A glutamate in a loop of the target lies at the heart of this site, where four consecutive binder residues meet its side chain or backbone. The target is a carrier domain-containing protein from Actinomycetes, and the binder is a nanobody. All structures and effects on binding here are computed rather than measured, and they may be mistaken.

Target sequence: MTAGSGLPEQSEIELWLLGRLAFYLQCSEDDIDPGAPLAEMGMDSVYAVTLAGDIEDAYSLEVDPTLAWDYPTARAIAGFLHGNLTAAAVEDVR

Starting nanobody: DVQLVESGGGLVHPGGSLRLSCAASGRTKGIHSMGWFRQAPGKDREFVAAILWIGGIIYYADSVQGRFTISRDNDKNSVYLQMNSLKPEDTAVYYCAARKLYLGGDSGTTERYWGRGTQVTVSS

Co-folded model of the target and the binder:
């Protein structure tokens, strides 16, 4: 069994995150550097909790609302999500 | 935290069909996948089928591919296993399993939950 077959790619997760952030921050996705710290872009604790909830709904899991402090860029969050989704898929058949 | 209740087991002749159901209740937020395992007397528990909530990704054991179908109810945390062309070697206790995925802090963790099982017997 190949892990990750049909799962979202890391780049797809990153693009989805940029869309959510653009909505929260009232800007274009093109204005958001995926590697830039979210706190420097005006991200506050209310939006961090909202992002966690959006991730839970989109990816069928539970997320600690402090995620954005531990993974402070869109790219870091995408990498963390992708890695855990891939690992979980391998475990489902064992 | 999560309780799983199987139903639909029974006795059938070879070549027959059965449909197993599993309903999840309790703290079901975060269920990432559900599936079925089985254990025949004197043997190790083995994987049968799983369905992931994201993407509808489905896995089957080689021994049941083409004969069994797993599906989920979009309105409930329920999964079903349609078992066709049953053989005596399919005789086992079938266990529903669910997995929750938590992402927090520096790492993710998973928890797996098991039902009590339902007996399937294929015999002439």
């Amino acid at each position: 069994m190949t892990a990750g077959s049909g799962l979202p790619e890391q780049s797809e997760i990153e693009l989805w995150l940029l869309g959510r952030l653009a909505f929260y921050l009232q800007c274009s996705e093109d204005d958001i550097d995926p590697g830039a710290p979210l706190a420097e872009m005006g991200m506050d604790s209310v939006y961090a909790v909202t992002l966690a909830g959006d991730i839970e709904d989109a990816y069928s899991l539970e997320v600690d609302p402090t995620l954005a402090w531990d993974y402070p860029t869109a790219r870091a969050i995408a990498g963390f999500l992708h890695g855990n989704l891939t690992a979980a898929a391998v475990e489902d058949v064992r | 935290d999560v309780q799983l209740v199987e139903s639909g087991g029974g006795l059938v002749h070879p070549g027959g069909s059965l449909r197993l159901s599993c309903a999840a209740s309790g703290r079901t937020k975060g269920i990432h996948s559900m599936g079925w395992f089985r254990q025949a007397p004197g043997k190790d528990r083995e994987f049968v089928a799983a369905i992931l909530w994201i993407g509808g990704i489905i896995y089957y054991a080689d021994s049941v591919q083409g004969r069994f179908t797993i599906s989920r109810d979009n309105d409930k945390n329920s999964v079903y296993l349609q078992m066709n062309s049953l053989k005596p070697e399919d005789t086992a206790v079938y266990y529903c399993a669910a997995r929750k995925l938590y992402l927090g802090g520096d790492s993710g963790t998973t928890e797996r939950y098991w039902g009590r099982g339902t007996q399937v017997t294929v015999s002439s």

Numbering runs sequentially along each chain and follows no antibody scheme. The glutamate is target E62, and its partners are K100 to L103 of the binder's CDR3 loop. Each mutant is compared with the parent, the best design so far, and its replacements are carried forward only if it improves on that parent.

Q: What does I57N do in CDR2?

A: Predicted affinity decreases. Isoleucine rests against target G6 and L7. Asparagine reaches target G4 and hydrogen-bonds to the G6 backbone but leaves L7, while binder I54 loses target L85. The polar bond probably cannot repay the lost hydrophobic packing.

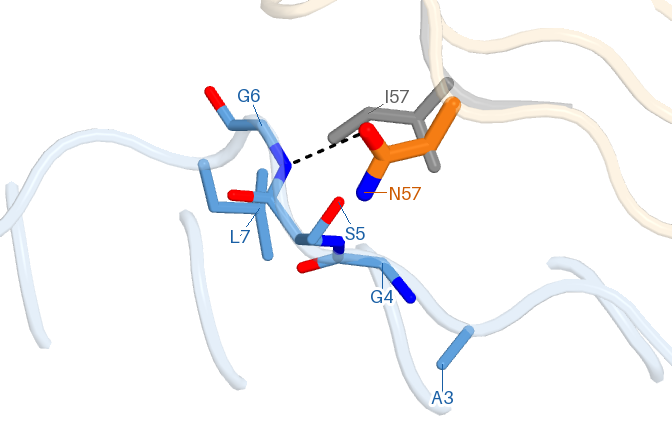
I57N near target G4, G6 and L7, with the old side chain gray, the new one orange and target residues blue. In every panel, a dashed line is a polar contact in that particular model; some don't hold up in repeat predictions, and the text doesn't count them.

Q: What about S107V and R112M together in CDR3?

A: The pair is predicted to be damaging. Position 107 only grazes the target either way. R112 hydrogen-bonds to the backbone of target E91, whereas methionine finds no lasting partner. That loss is a plausible cause, although neither replacement is tested alone.

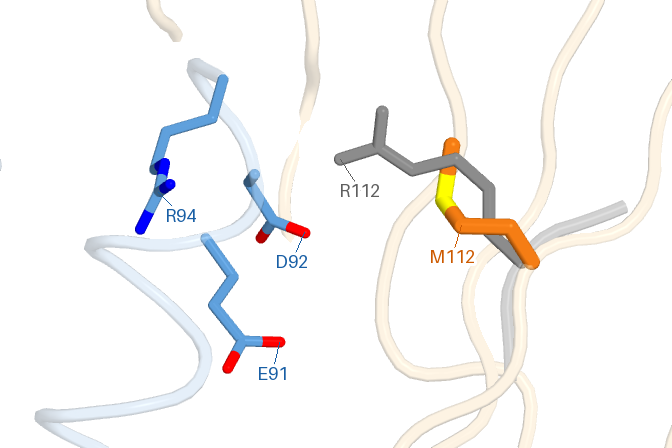
R112M with target E91, D92 and R94.

Q: How does G30R in CDR1 fare alongside S107P?

A: Predicted affinity increases, and this mutant becomes the parent. Where glycine hardly met the target, arginine forms salt bridges with its helical residues E56 and D57 and lies against L61 and E62. The backbone of binder I31 also gains a hydrogen bond to target S60. Proline makes no consistent contact, so charge pairing is the likelier source of the gain.

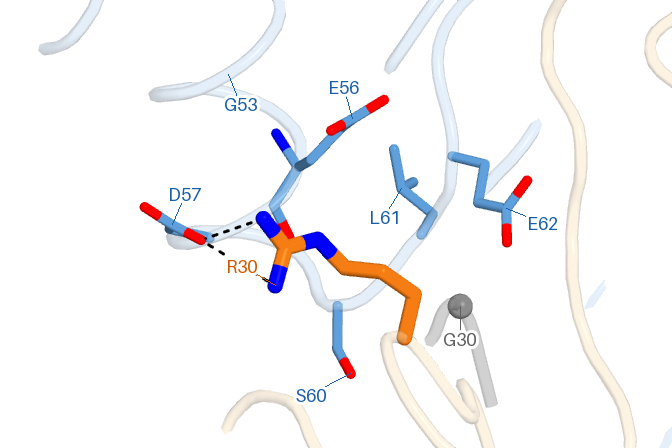
G30R with target E56, D57, L61 and E62.

Q: Suppose we combine Y59Q in CDR2 with Y102D in CDR3?

A: This is predicted to be strongly deleterious, and no reliable binding arrangement emerges. In the parent, binder Y59 covers target A89 and V93, and Y102 leans on target E62. Both rings disappear, and aspartate may also repel the glutamate.

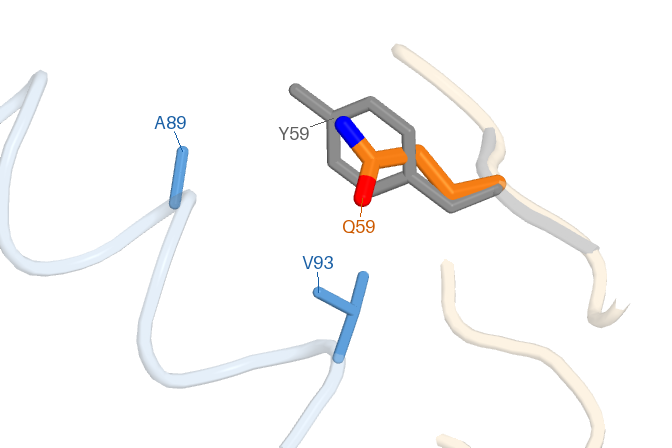
Y59Q laid onto the parent's pose, beside target A89 and V93.

Q: What happens with L52E alone in CDR2?

A: Predicted affinity falls sharply, leaving the binder's placement uncertain. Leucine only brushes target L7 and D92, but a light contact can still restrict what fits. Glutamate would put a negative charge near a hydrophobic side chain and another acid, probably suiting neither.

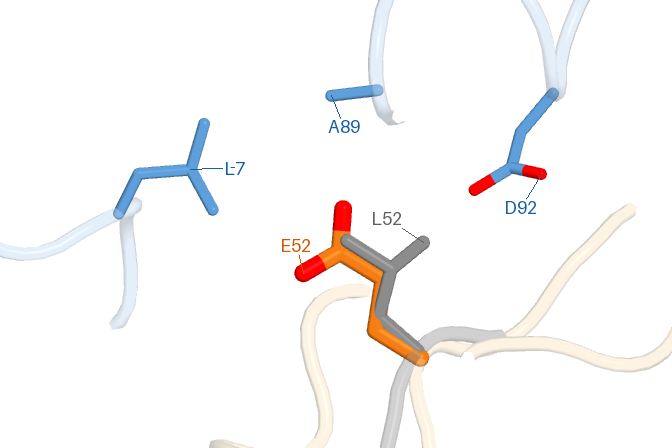
L52E overlaid on the parent's pose, near target L7, A89 and D92.

Q: Where do R30N, Y102S and D106G take us?

A: The trio is predicted to be severely damaging, with no dependable model of the complex. It removes the arginine that pairs with target E56 and D57, the ring against target E62, and an aspartate that skims target F80. This mutant alone cannot apportion the blame.

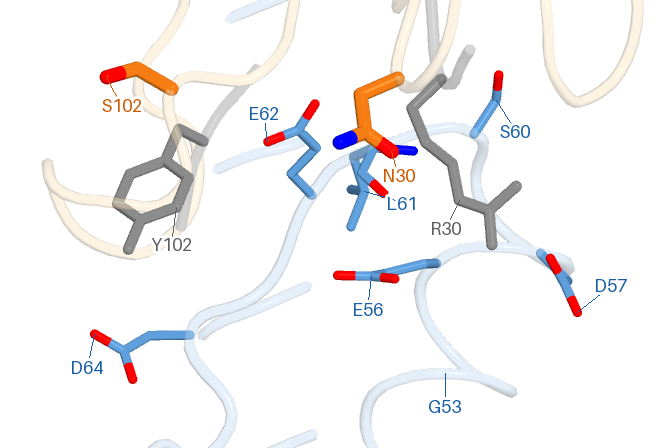
R30N and Y102S on the parent's pose, with target E56, D57 and E62.

Q: And R30N by itself?

A: Predicted affinity decreases, though less steeply. Asparagine touches target L61 and hydrogen-bonds to its backbone, but both salt bridges vanish, as does the bond from binder I31 to target S60. This supports a long, positive side chain here, and suggests that Y102S, D106G or both deepened the previous loss.

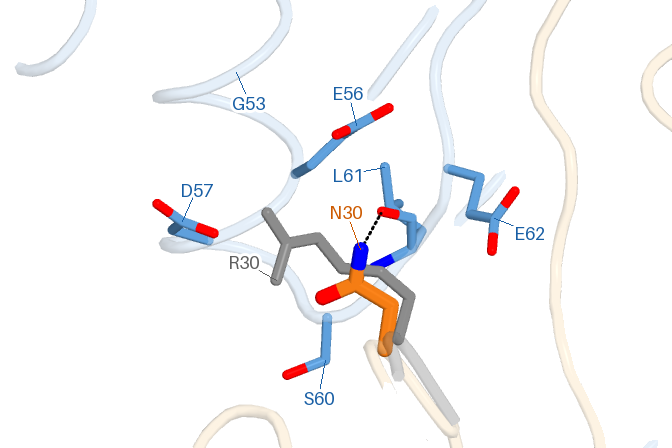
R30N with target E56, D57, S60 and L61.

Q: What follows from H32Y in CDR1 with R99K and P107V in CDR3?

A: The combination is predicted to be beneficial, and all three enter the parent. Histidine bonded to the backbone of target Y59 and S60. Tyrosine instead lies along a target helix at L85, A88 and A89, hydrogen-bonding to the backbone of L85 and A89.

Lysine keeps the salt bridge to target D92, adds one to E91, and bonds to the backbone of A88 instead of E91. Valine scarcely reaches the target, so the first two replacements seem the likelier contributors, though their shares are unknown.

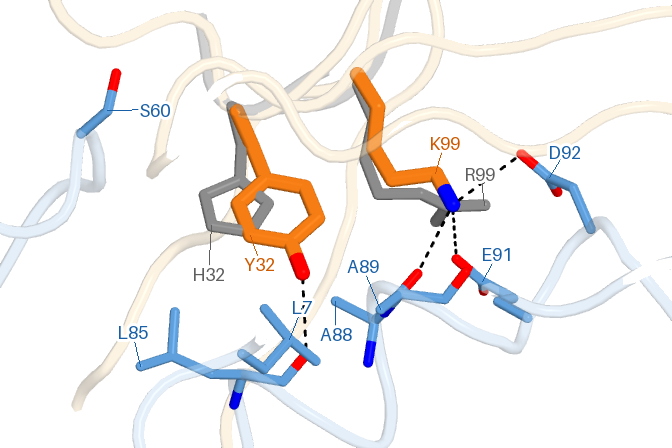
H32Y and R99K with target L85, A88, A89, E91 and D92.

Q: What do you expect from I31S in CDR1 plus G108F in CDR3?

A: Predicted affinity drops steeply, and the binder cannot be placed with confidence. Both original residues hydrogen-bond through their backbones, I31 to target S60 and G108 to target N84. A bulky ring where glycine approaches the helix may cause crowding, but I31S could matter too.

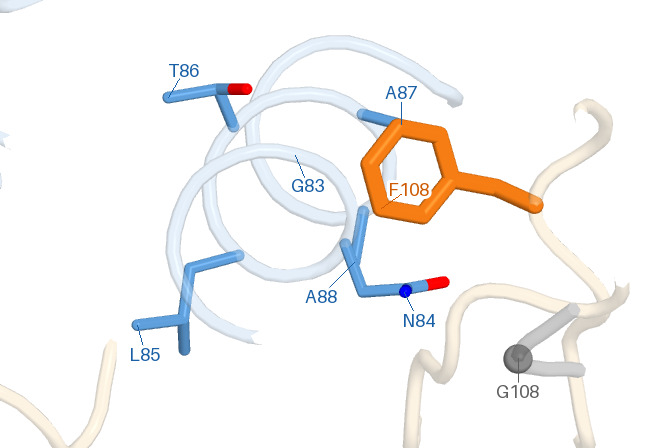
G108F superimposed on the parent's pose, near target N84, A87 and A88.

Q: How about L52M paired with Y102S?

A: This mutant is predicted to be highly deleterious. Methionine touches target A89 just as leucine did, and serine swaps ring packing on target E62 for a hydrogen bond. Binder Y32, Y59 and L103 lose contact with target A89, A3 and V63, respectively. The ring may help seat the loop, though methionine cannot be cleared.

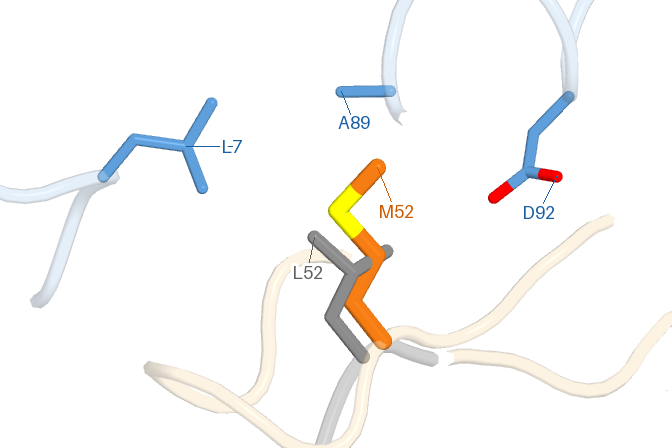
L52M beside target L7, A89 and D92.

Q: What is the effect of I57V?

A: It is predicted to be neutral, and the parent stays. Valine keeps target G6 but loses L7, which binder L52 now contacts. Unlike asparagine, it preserves hydrophobic character, which may be enough here.

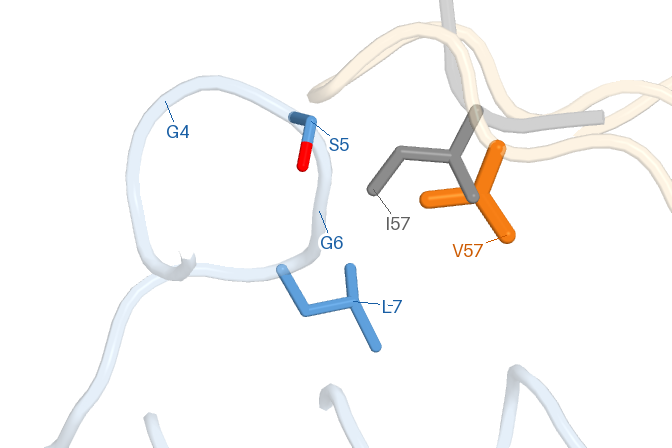
I57V beside target G6 and L7.

Q: What does L101P do in CDR3?

A: Predicted affinity decreases greatly, and no convincing complex forms in the model. Leucine nestles among target L61, N84, L85 and A88 while its backbone pairs with that of target E62. Proline lacks an amide hydrogen and constrains the chain, so it probably disturbs both pairing and packing.

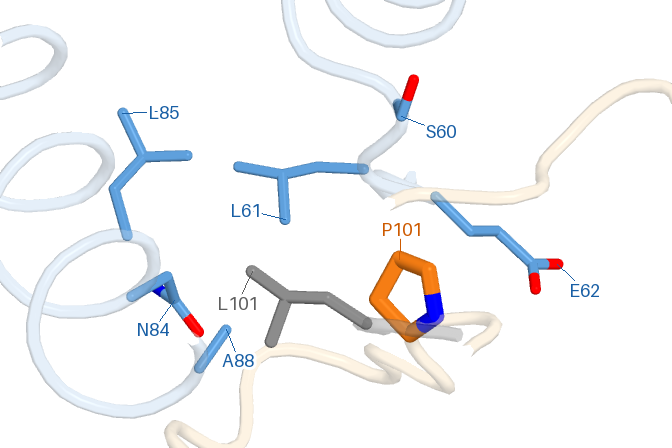
L101P with target L61, E62, N84, L85 and A88.

Q: Suppose I54L and Y59G in CDR2 accompany L101F?

A: Together they are predicted to be damaging. Phenylalanine retains the contacts of L101, but position 54 trades target L7, Y59 and L85 for S60. Glycine gives up the binder tyrosine's hold on target A3, G4, A89 and V93, and binder I57 loses its packing too. The trouble therefore seems to lie in CDR2.

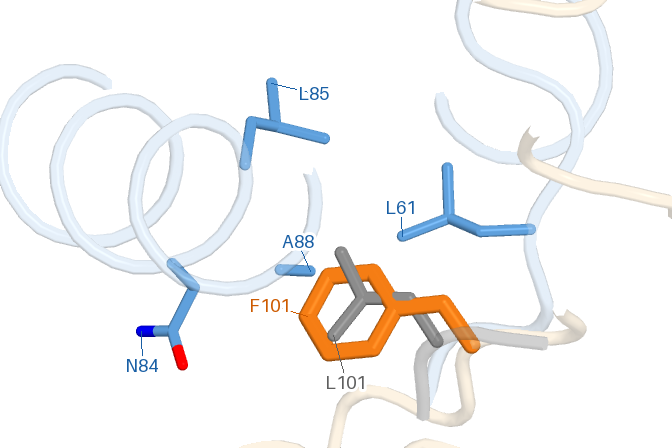
L101F among target L61, N84, L85 and A88.

Q: What happens when D106G comes alone?

A: It is predicted to be advantageous and joins the parent. The backbone at 106 already hydrogen-bonds to target Y71 and now also reaches D70, although binder G108 loses its bond to target N84. Glycine may help through flexibility, or by removing a negative charge near target D70. Its earlier appearance in a group of three concealed this possibility.

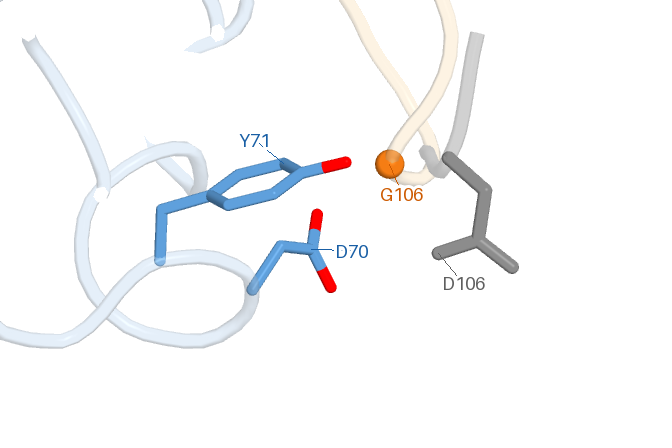
D106G with target D70 and Y71.

Q: How do W53N in CDR2 and L103G and V107L in CDR3 turn out?

A: Predicted affinity plunges, with no trustworthy placement of the binder. W53 and V107 make only glancing contacts, whereas L103 sits against target L61, V63, F80 and N84 and pairs with the backbone of E62 and D64. Emptying that largely hydrophobic patch is the most plausible cause.

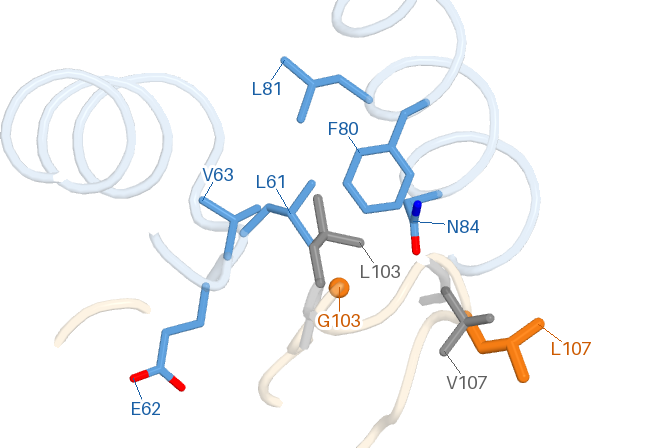
L103G and V107L with target L61, V63, F80 and N84.

Q: What if L103Y comes with I57P and Y59S?

A: This set is predicted to be very damaging, and the bound geometry is unresolved. Tyrosine may be too large for the leucine's space, proline may distort CDR2 beside target G6 and L7, and serine offers little to target A89 and V93. These possibilities cannot be separated.

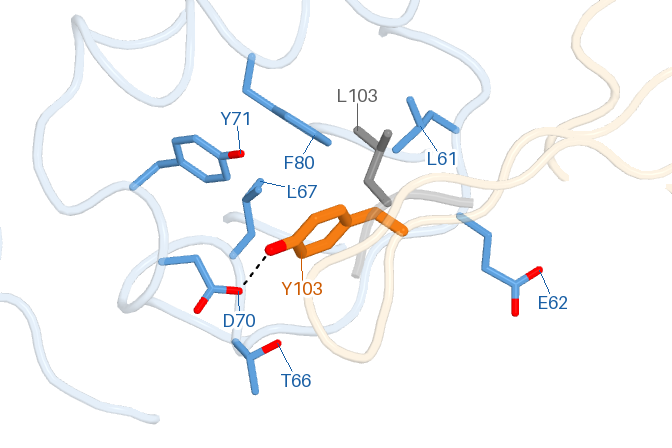
L103Y near target L61, L67, Y71 and F80.

Q: What comes of Y32L with Y102S?

A: There is a large decrease in predicted affinity, and no well-defined complex. Leucine cannot reproduce the side-chain hydrogen bonds from Y32 to target L85 and A89, and serine cannot cover target E62 as a ring does. Either loss could contribute.

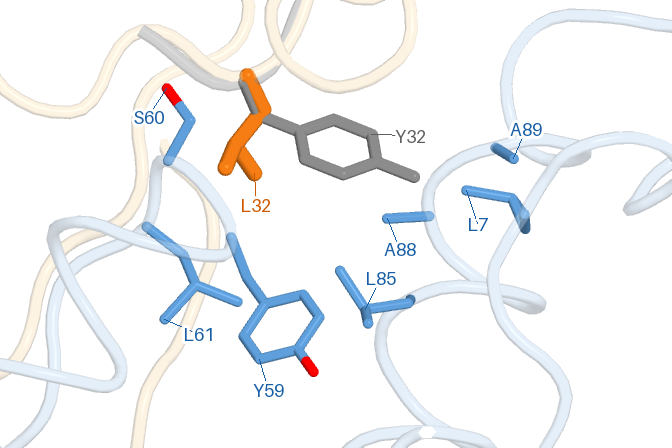
Y32L placed on the parent's pose, near target L85, A88 and A89.

Q: And Y32L with G106D?

A: The pair is predicted to be strongly deleterious. Leucine merely skirts the helix that tyrosine gripped. Aspartate gives up the backbone bond to target D70, while binder G108 regains target N84. Since G106D only restores the previous parent, a smaller step, the size of this fall suggests that Y32L carries its own cost.

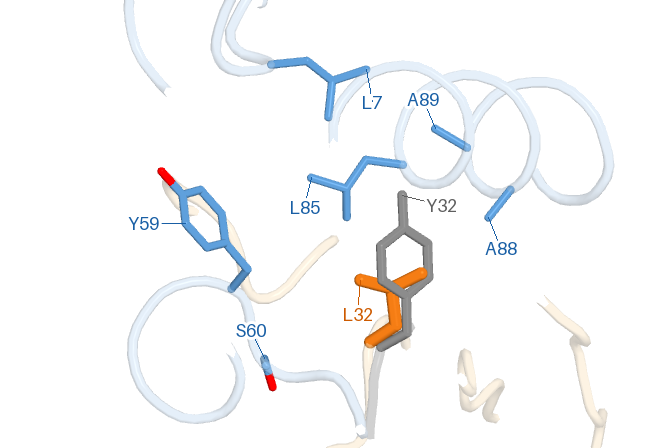
Y32L with target Y59, S60, L85 and A88.

Q: What does Y59V do in the binder's CDR2?

A: Predicted affinity decreases. Valine keeps target V93 and picks up A3 but loses A89, and binder R112 loses its salt bridge to target D92. A small hydrophobic side chain apparently cannot span the surface that tyrosine covers.

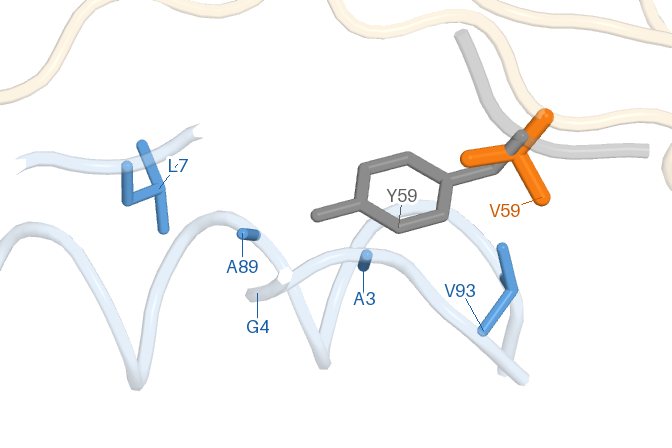
Y59V with target A3, A89 and V93.

The best design is the parent established by D106G. Relative to the start it carries G30R, H32Y, R99K, D106G and S107V, with much higher predicted affinity and a confidently modelled interface.

Final nanobody: DVQLVESGGGLVHPGGSLRLSCAASGRTKRIYSMGWFRQAPGKDREFVAAILWIGGIIYYADSVQGRFTISRDNDKNSVYLQMNSLKPEDTAVYYCAAKKLYLGGGVGTTERYWGRGTQVTVSS

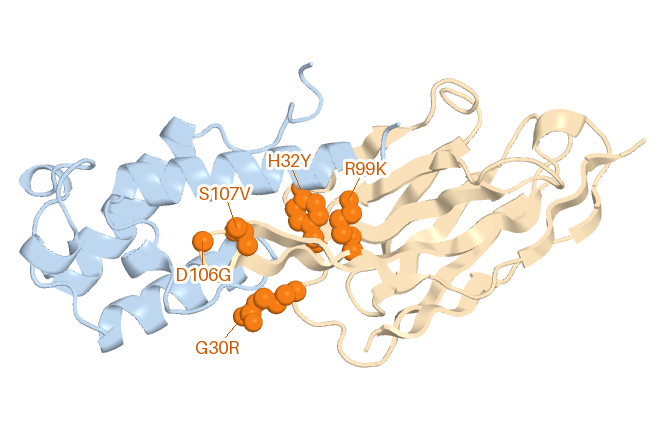
The whole final complex, with the target pale blue, the binder pale orange and side chains that differ from the start as orange spheres.

Against this target, the predictions favor a CDR3 that pairs with the backbone of target E62 and D64, with binder L101 and L103 filling the adjacent hydrophobic surface and a flexible glycine at 106. They also favor keeping binder Y102, although it is never replaced alone.

Positive side chains suit the target's acidic patches in these models: binder R30 meets target E56 and D57, K100 meets target E62, and K99 and R112 meet target E91 and D92. The favored binder also has tyrosine at 32 to pack and hydrogen-bond along the helix, tyrosine at 59 for broad coverage, and aliphatic residues at 52, 54 and 57.

The predictions argue against an acid at binder position 52, asparagine at 30 or 57, proline at 101 and smaller substitutes for the tyrosines at 32 and 59. More tentatively, because the evidence comes from combined replacements, they favor leaving the leucine at 103 and the glycine at 108 as they are.